# Reading a nanobody interface, one side chain at a time

Our target is a glyoxalase-like domain-containing protein from Actinomycetes: MPHRSRLAVLLLDLPPAHHAAGTAFWAGATGRTAAPDPADDSWASLGSLAGGLHLEVQRTGEGTPPRWHVDVETDDVPAEVARLETLGARRLADMGSFWQMTDPAGLVFCVVGVQTGEAFERYAVAWP

Our starting binder is this nanobody: EVQLVESGGRLVRTGGSLRLSCAASGFTLPISSNGWFRQAPGKEREVVAAIQVDTGRTWHADSVKGRFTISRDNAKNTVYLQMNSLKPEDTAVYYCAAVANRETDGLFKMYWGQGTQVTVSS

The two are predicted to dock like this:
Amino acid sequence: MPHRSRLAVLLLDLPPAHHAAGTAFWAGATGRTAAPDPADDSWASLGSLAGGLHLEVQRTGEGTPPRWHVDVETDDVPAEVARLETLGARRLADMGSFWQMTDPAGLVFCVVGVQTGEAFERYAVAWP
Amino acid sequence: EVQLVESGGRLVRTGGSLRLSCAASGFTLPISSNGWFRQAPGKEREVVAAIQVDTGRTWHADSVKGRFTISRDNAKNTVYLQMNSLKPEDTAVYYCAAVANRETDGLFKMYWGQGTQVTVSS
Repeated sequence: MPHRSRLAVLLLDLPPAHHAAGTAFWAGATGRTAAPDPADDSWASLGSLAGGLHLEVQRTGEGTPPRWHVDVETDDVPAEVARLETLGARRLADMGSFWQMTDPAGLVFCVVGVQTGEAFERYAVAWP
Repeated sequence: EVQLVESGGRLVRTGGSLRLSCAASGFTLPISSNGWFRQAPGKEREVVAAIQVDTGRTWHADSVKGRFTISRDNAKNTVYLQMNSLKPEDTAVYYCAAVANRETDGLFKMYWGQGTQVTVSS
């Protein structure tokens, strides 16, 4: 069955020790203002890039390394995980609502269900 | 406002058992899945087990399969990790996680607890 996917979110993961300084740096570096989630200040948006790619910051757990990771959104998580495995990705964890994976170099990313609505419909790539 | 509170971590002997709990409160949208992660000194945080709320389907890392069991009490909004046949390499801070959609835009978001220490002695 064909399915579709795209990069939807670029996330900056910052542990508490680096969260304030890192958020301020990337807001400045991108010319944006960090907009904390009013319900949960561990998340802040730096807005959307072209194609509806969300740029987000999350405060992670103490002692975790600072990193960027991406979320791939798809209308068929099992099919997309399988496709990415043929390209050399490895499964790390089935979180139920998404898979955590690594690429061949060990970079962590997530495969999630559709979450961006019209941006997904407009920009997702179809796979046979 | 959103809170995940772990409890039950302590010192146990090799071969012993321990049950961790994680109570969730303050969520306005449903939790879609829960997980347990652990972080040993000098190591990255790793996923130990996960449960999908609507199906009850579970997943366990190979290193704990057959020894640890994740479960959830939906009425209490509480997730558990039953840890049996404990080994010194299970020593870590254990973190509860929950996945829910963010209200403002629907992005999947992972929420974390503060962690509970498990120490397995020889």

Let's get our bearings. The nanobody's framework, CDR1 and CDR2 gather around the target's strand and loop from Leu92 to Phe98. CDR3 reaches across to the target's Val9, Trp43 and Gln115, and to its acidic Asp37, Asp40 and Glu56. Numbering runs sequentially along each chain, without any antibody scheme.

Every structure and outcome here is computed; none is measured. We compare each candidate with the template, meaning the best design so far.

## 1. Phenylalanine in place of Arg57

We begin in CDR2, where Arg57 forms a salt bridge with the target's Asp94. Phenylalanine here is predicted to be very harmful. The nanobody can no longer be placed reliably, plausibly because an uncharged ring cannot replace that charge pair.

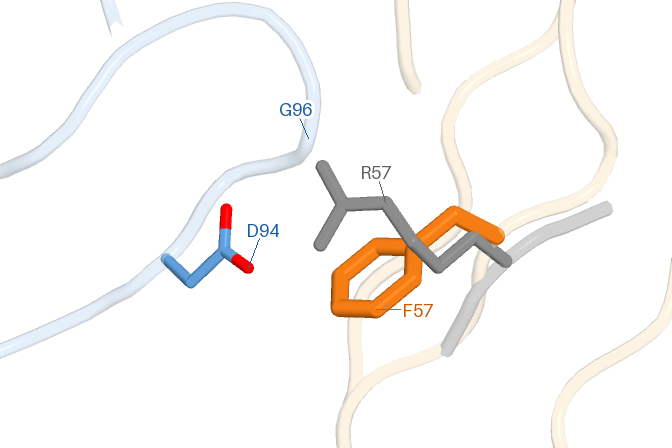
Phenylalanine (orange) replaces Arg57 (gray), with the target's Asp94 and Gly96 in blue. Throughout, dashed lines are the polar contacts of just the one model drawn; the text follows the consensus of the predictions, so the two can differ.

## 2. Lysine in place of Trp59

Nearby, Trp59 lies against the target's Leu92, Ala93 and Asp94. The prediction for lysine is strongly harmful, with no trustworthy binding arrangement. A thin, charged chain is probably a poor substitute for a broad ring on this strand.

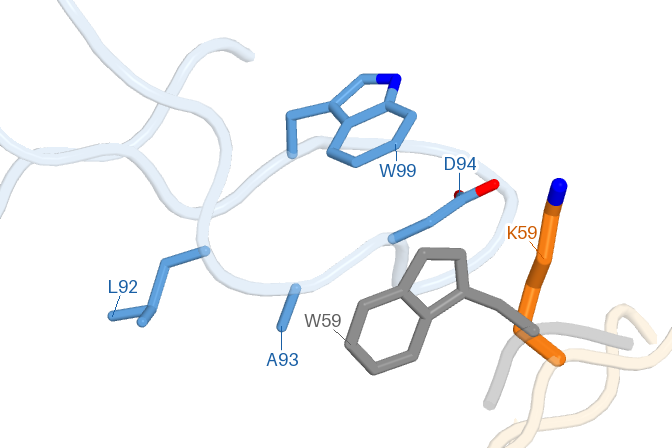
Lysine replaces Trp59 beside the target's Leu92, Ala93, Asp94 and Trp99.

## 3. Tyrosine in place of Phe108

In CDR3, Phe108 makes a backbone hydrogen bond to the target's Gln115. Tyrosine is predicted to be harmless but no improvement, so we keep phenylalanine. The bond survives and the ring meets the target's Ser97, Val112 and Gln115, while the binder's Leu107 leaves target His54. Perhaps gains and losses cancel.

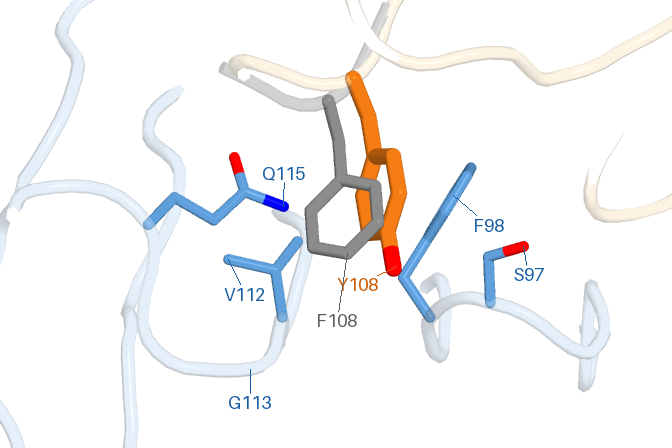
Tyrosine replaces Phe108 among the target's Ser97, Phe98, Val112 and Gln115.

## 4. Arginine in place of Asp105

Asp105 of CDR3 sits close to another negative charge, the target's Glu56. What happens if we reverse its charge? The change is predicted to be severely harmful, and no dependable complex emerges. Simple charge pairing doesn't explain this; aspartate may help shape the loop.

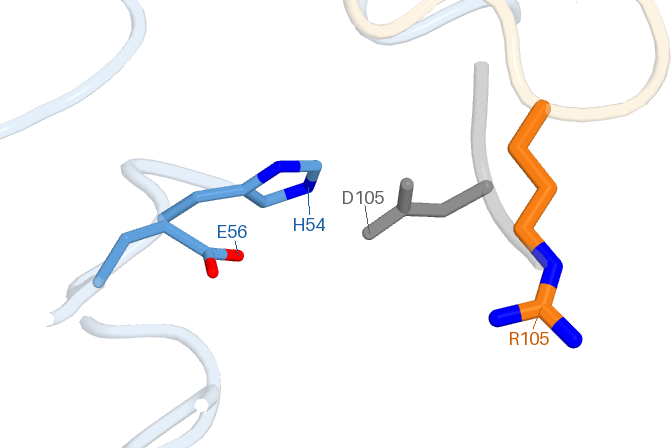
Arginine replaces Asp105 near the target's His54 and Glu56.

## 5. Leucine in place of Ser32

Over in CDR1, Ser32 hydrogen-bonds to the target's Ser97. Leucine is predicted to be very helpful, and this candidate becomes the template. It rests against Ser97 without the bond, while binder Trp59 loses its packing with target Leu92, and binder Arg102 with target Asp37. Covering this spot with a nonpolar group may be worth more than a hydrogen bond that water could also supply.

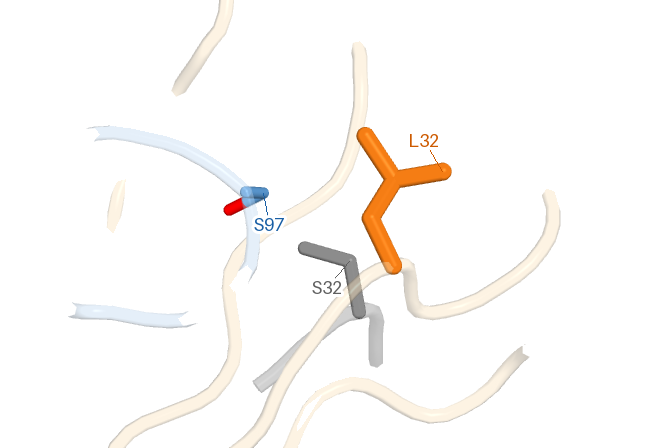
Leucine replaces Ser32 next to the target's Ser97.

## 6. Tyrosine in place of Gly35

Gly35, at the end of CDR1, only grazes the target's Met95. Tyrosine comes out as very harmful in the prediction, leaving the binding arrangement uncertain. Most likely there is no room for a ring here.

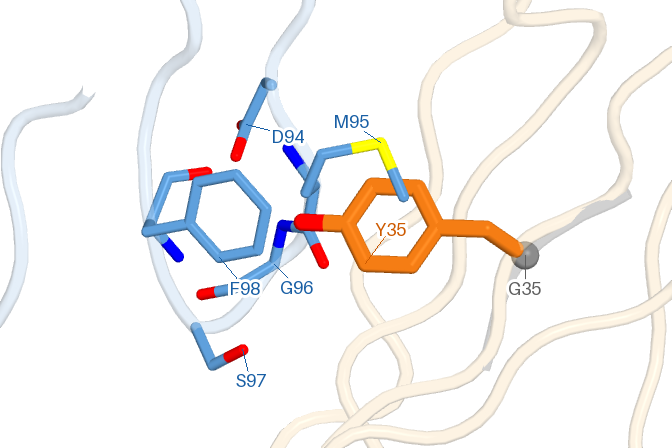
Tyrosine replaces Gly35, overlaid on the template's pose, with the target's Asp94 through Phe98.

## 7. Aspartate in place of Ala50

Ala50 in CDR2 nestles against that same target Met95. We get a strongly harmful prediction for aspartate, and no reliable structure of the complex. The likely cost is burying a charge beside a greasy methionine.

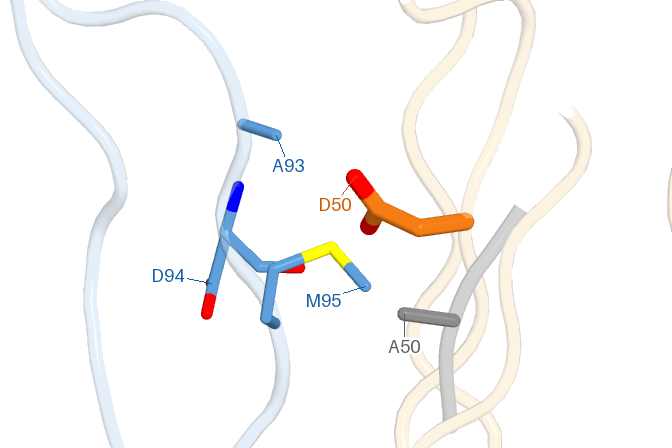
Aspartate replaces Ala50 near the target's Ala93, Asp94 and Met95.

## 8. Histidine in place of Ser33

Back in CDR1, Ser33 hydrogen-bonds to the target's Met95 backbone and to its Ser97. Histidine is predicted to be very harmful. Yet it keeps those bonds, adds one to the Ser97 backbone and presses along the target from Met95 to Phe98, while binder Arg102 gains a salt bridge to target Asp40.

Notice, though, that the binder's Leu32 and Val47 lose contact with the target's Ser97 and Met95, respectively. The larger ring may be wedging the surfaces apart.

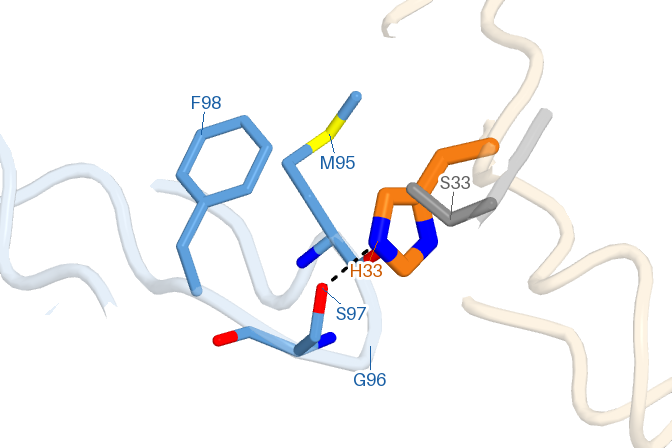
Histidine replaces Ser33 along the target's Met95, Gly96, Ser97 and Phe98.

## 9. Phenylalanine in place of Leu107

Leu107 of CDR3 tucks in among the target's Val9, His54, Glu56 and Gln115. Here the change is predicted to be harmful. Phenylalanine retains those partners and adds target Trp43, and binder Met110 reaches target Met95. The contacts don't account for the setback, though a rigid ring may fit less comfortably.

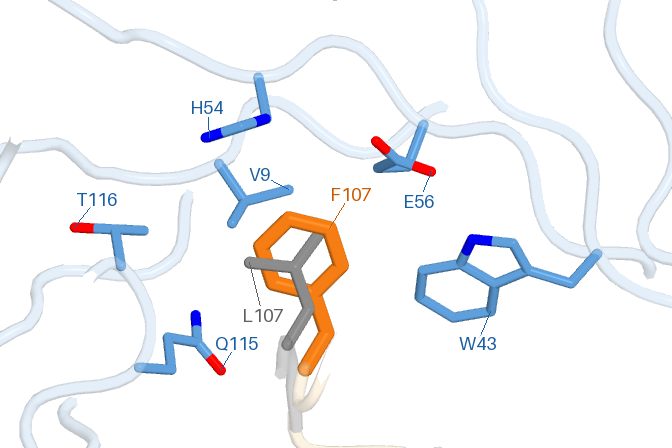
Phenylalanine replaces Leu107 amid the target's Val9, Trp43, His54, Glu56 and Gln115.

## 10. Arginine in place of Ser33

We return to Ser33 and its hydrogen bonds with the target's Met95 and Ser97. Arginine is predicted to be severely harmful, with no convincing placement of the nanobody. Taken with histidine, this suggests a space suited to a small side chain.

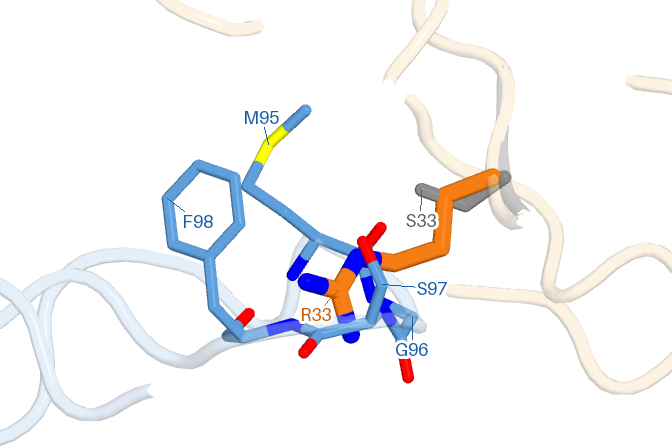
Arginine replaces Ser33, overlaid on the template's pose, with the target's Met95 through Phe98.

## 11. Asparagine in place of Gln52

Gln52 in CDR2 leans on the target's Gly96. Shortening it by one carbon is predicted to be helpful, so asparagine joins Leu32 in the template. It keeps the contact and adds a hydrogen bond to the Gly96 backbone, although binder Val47 slips off target Ala93. The shorter reach probably positions the amide better.

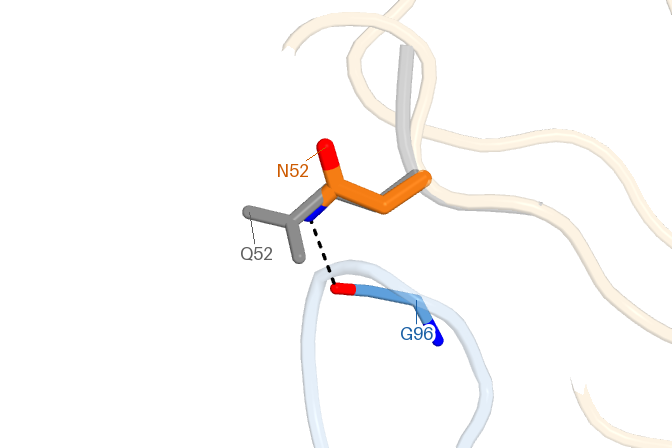
Asparagine replaces Gln52 beside the target's Gly96.

## 12. Histidine in place of Asp105

Consider Asp105 again, still near the target's like-charged Glu56. For histidine, the predicted effect is harmful. It merely brushes target Gln115, and binder Tyr111 loses contact with target Asp40. Both replacements remove the apparent repulsion and both fare worse, which again suggests that aspartate supports the shape of CDR3.

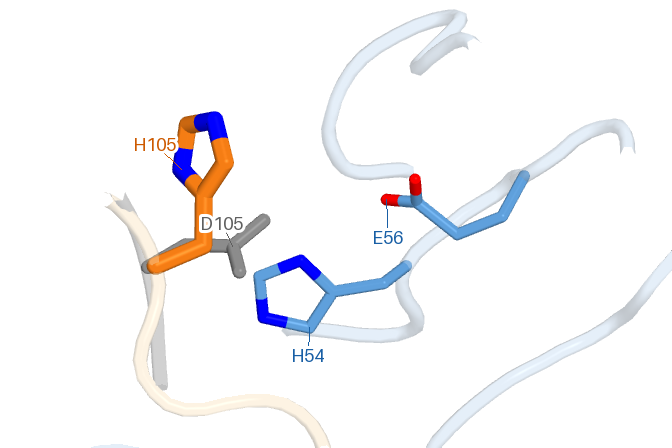
Histidine replaces Asp105 near the target's His54 and Glu56.

## 13. Tyrosine in place of Trp59

In the current template, Trp59 covers the target's Ala93 and Asp94. The smaller aromatic is predicted to be harmful. Tyrosine reaches only Asp94, and binder Tyr111 parts from target Asp40. Together with lysine, this points to the breadth of tryptophan's ring as what matters.

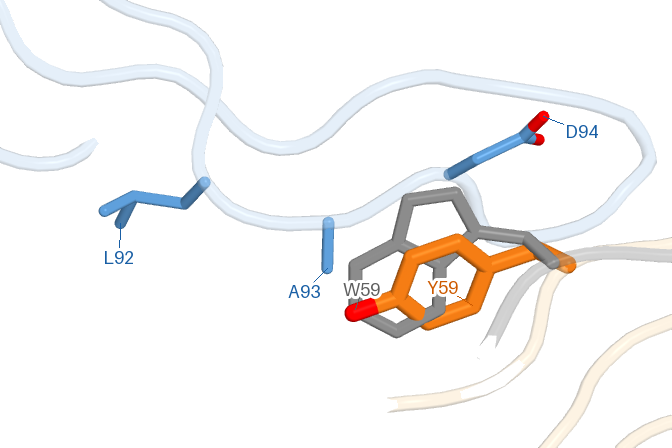
Tyrosine replaces Trp59 alongside the target's Leu92, Ala93 and Asp94.

## 14. Leucine in place of Phe108

Phe108 now rests on the target's Gln115 as well as making its backbone hydrogen bond. Leucine is predicted to be helpful, and we carry it into the template. It preserves both interactions and adds the target's Phe98 and Val112. Binder Leu107 also gains target Trp43, while binder Tyr111 loses target Asp40. A compact, branched chain may settle into this nonpolar patch better than either ring.

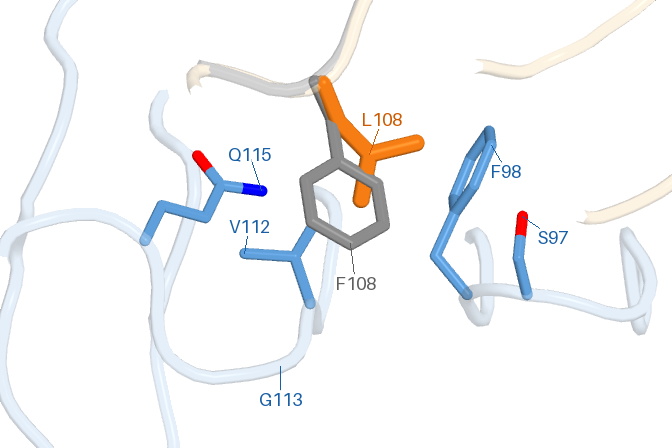
Leucine replaces Phe108 among the target's Ser97, Phe98, Val112 and Gln115.

## 15. Glutamine in place of Gly106

Gly106 in CDR3 makes only glancing contact with the target's Gln115. Glutamine is predicted to be harmless, with no real gain, and the template stands. The contact remains marginal, so the added side chain seems to have little to do.

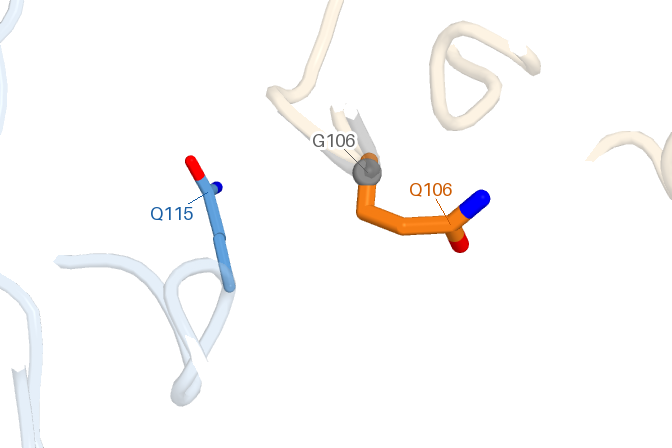
Glutamine replaces Gly106 near the target's Gln115.

## 16. Proline in place of Ala50

Ala50, you'll recall, sits against the target's Met95. Putting proline there is predicted to be harmful. It touches the target's Asp94 and Met95, and binder Met110 gains Met95 too, so lost contacts are not the explanation. Proline's constrained backbone and missing amide hydrogen may disturb the binder's local structure.

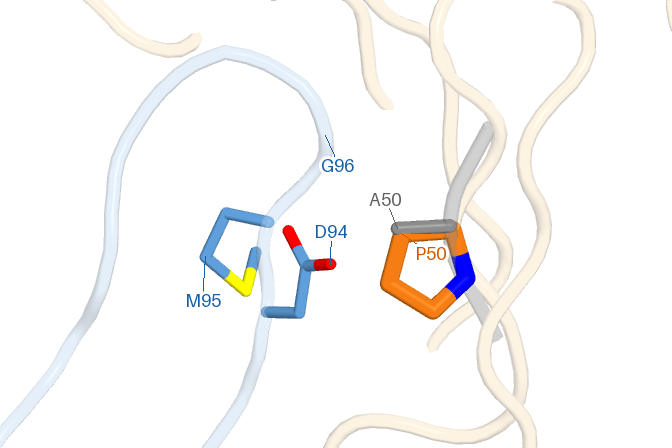
Proline replaces Ala50 beside the target's Asp94, Met95 and Gly96.

## What this target wants

The best design combines leucine in place of Ser32, asparagine in place of Gln52 and leucine in place of Phe108. It is predicted to be far better than the start, with a confidently modelled interface.

Here is its sequence: EVQLVESGGRLVRTGGSLRLSCAASGFTLPILSNGWFRQAPGKEREVVAAINVDTGRTWHADSVKGRFTISRDNAKNTVYLQMNSLKPEDTAVYYCAAVANRETDGLLKMYWGQGTQVTVSS

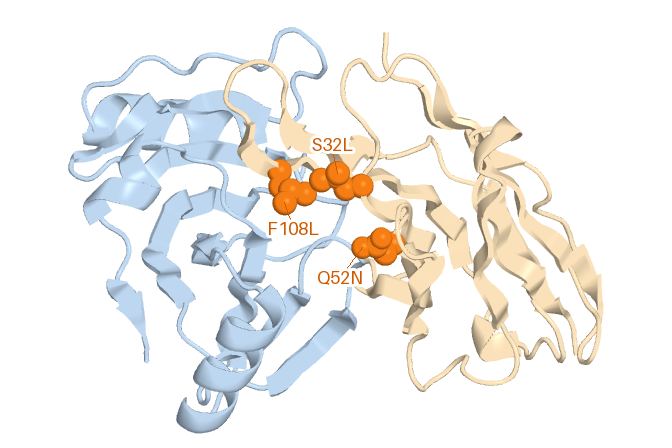
The final complex shows the target in pale blue and the binder in pale orange, with side chains that differ from the start as orange spheres.

So what should you take home? Around the target's Met95 to Phe98 loop, the predictions favor a close fit: small binder residues at Ser33, Gly35 and Ala50, nonpolar Leu32 over target Ser97, and the short amide of Asn52 at target Gly96. On the adjoining strand, they favor the binder's broad Trp59, with its positive Arg57 paired to target Asp94.

In CDR3, they prefer leucines to aromatic rings at 107 and 108, and aspartate at 105 despite its acidic neighbor. The binder's Arg102 and Lys109 meet the target's acidic Asp37 and Asp40 region in the model, though no candidate tests them.

The predictions argue against crowding or charging the small positions, putting proline at 50, and trimming Trp59. They also caution us that extra contacts alone do not make a better design.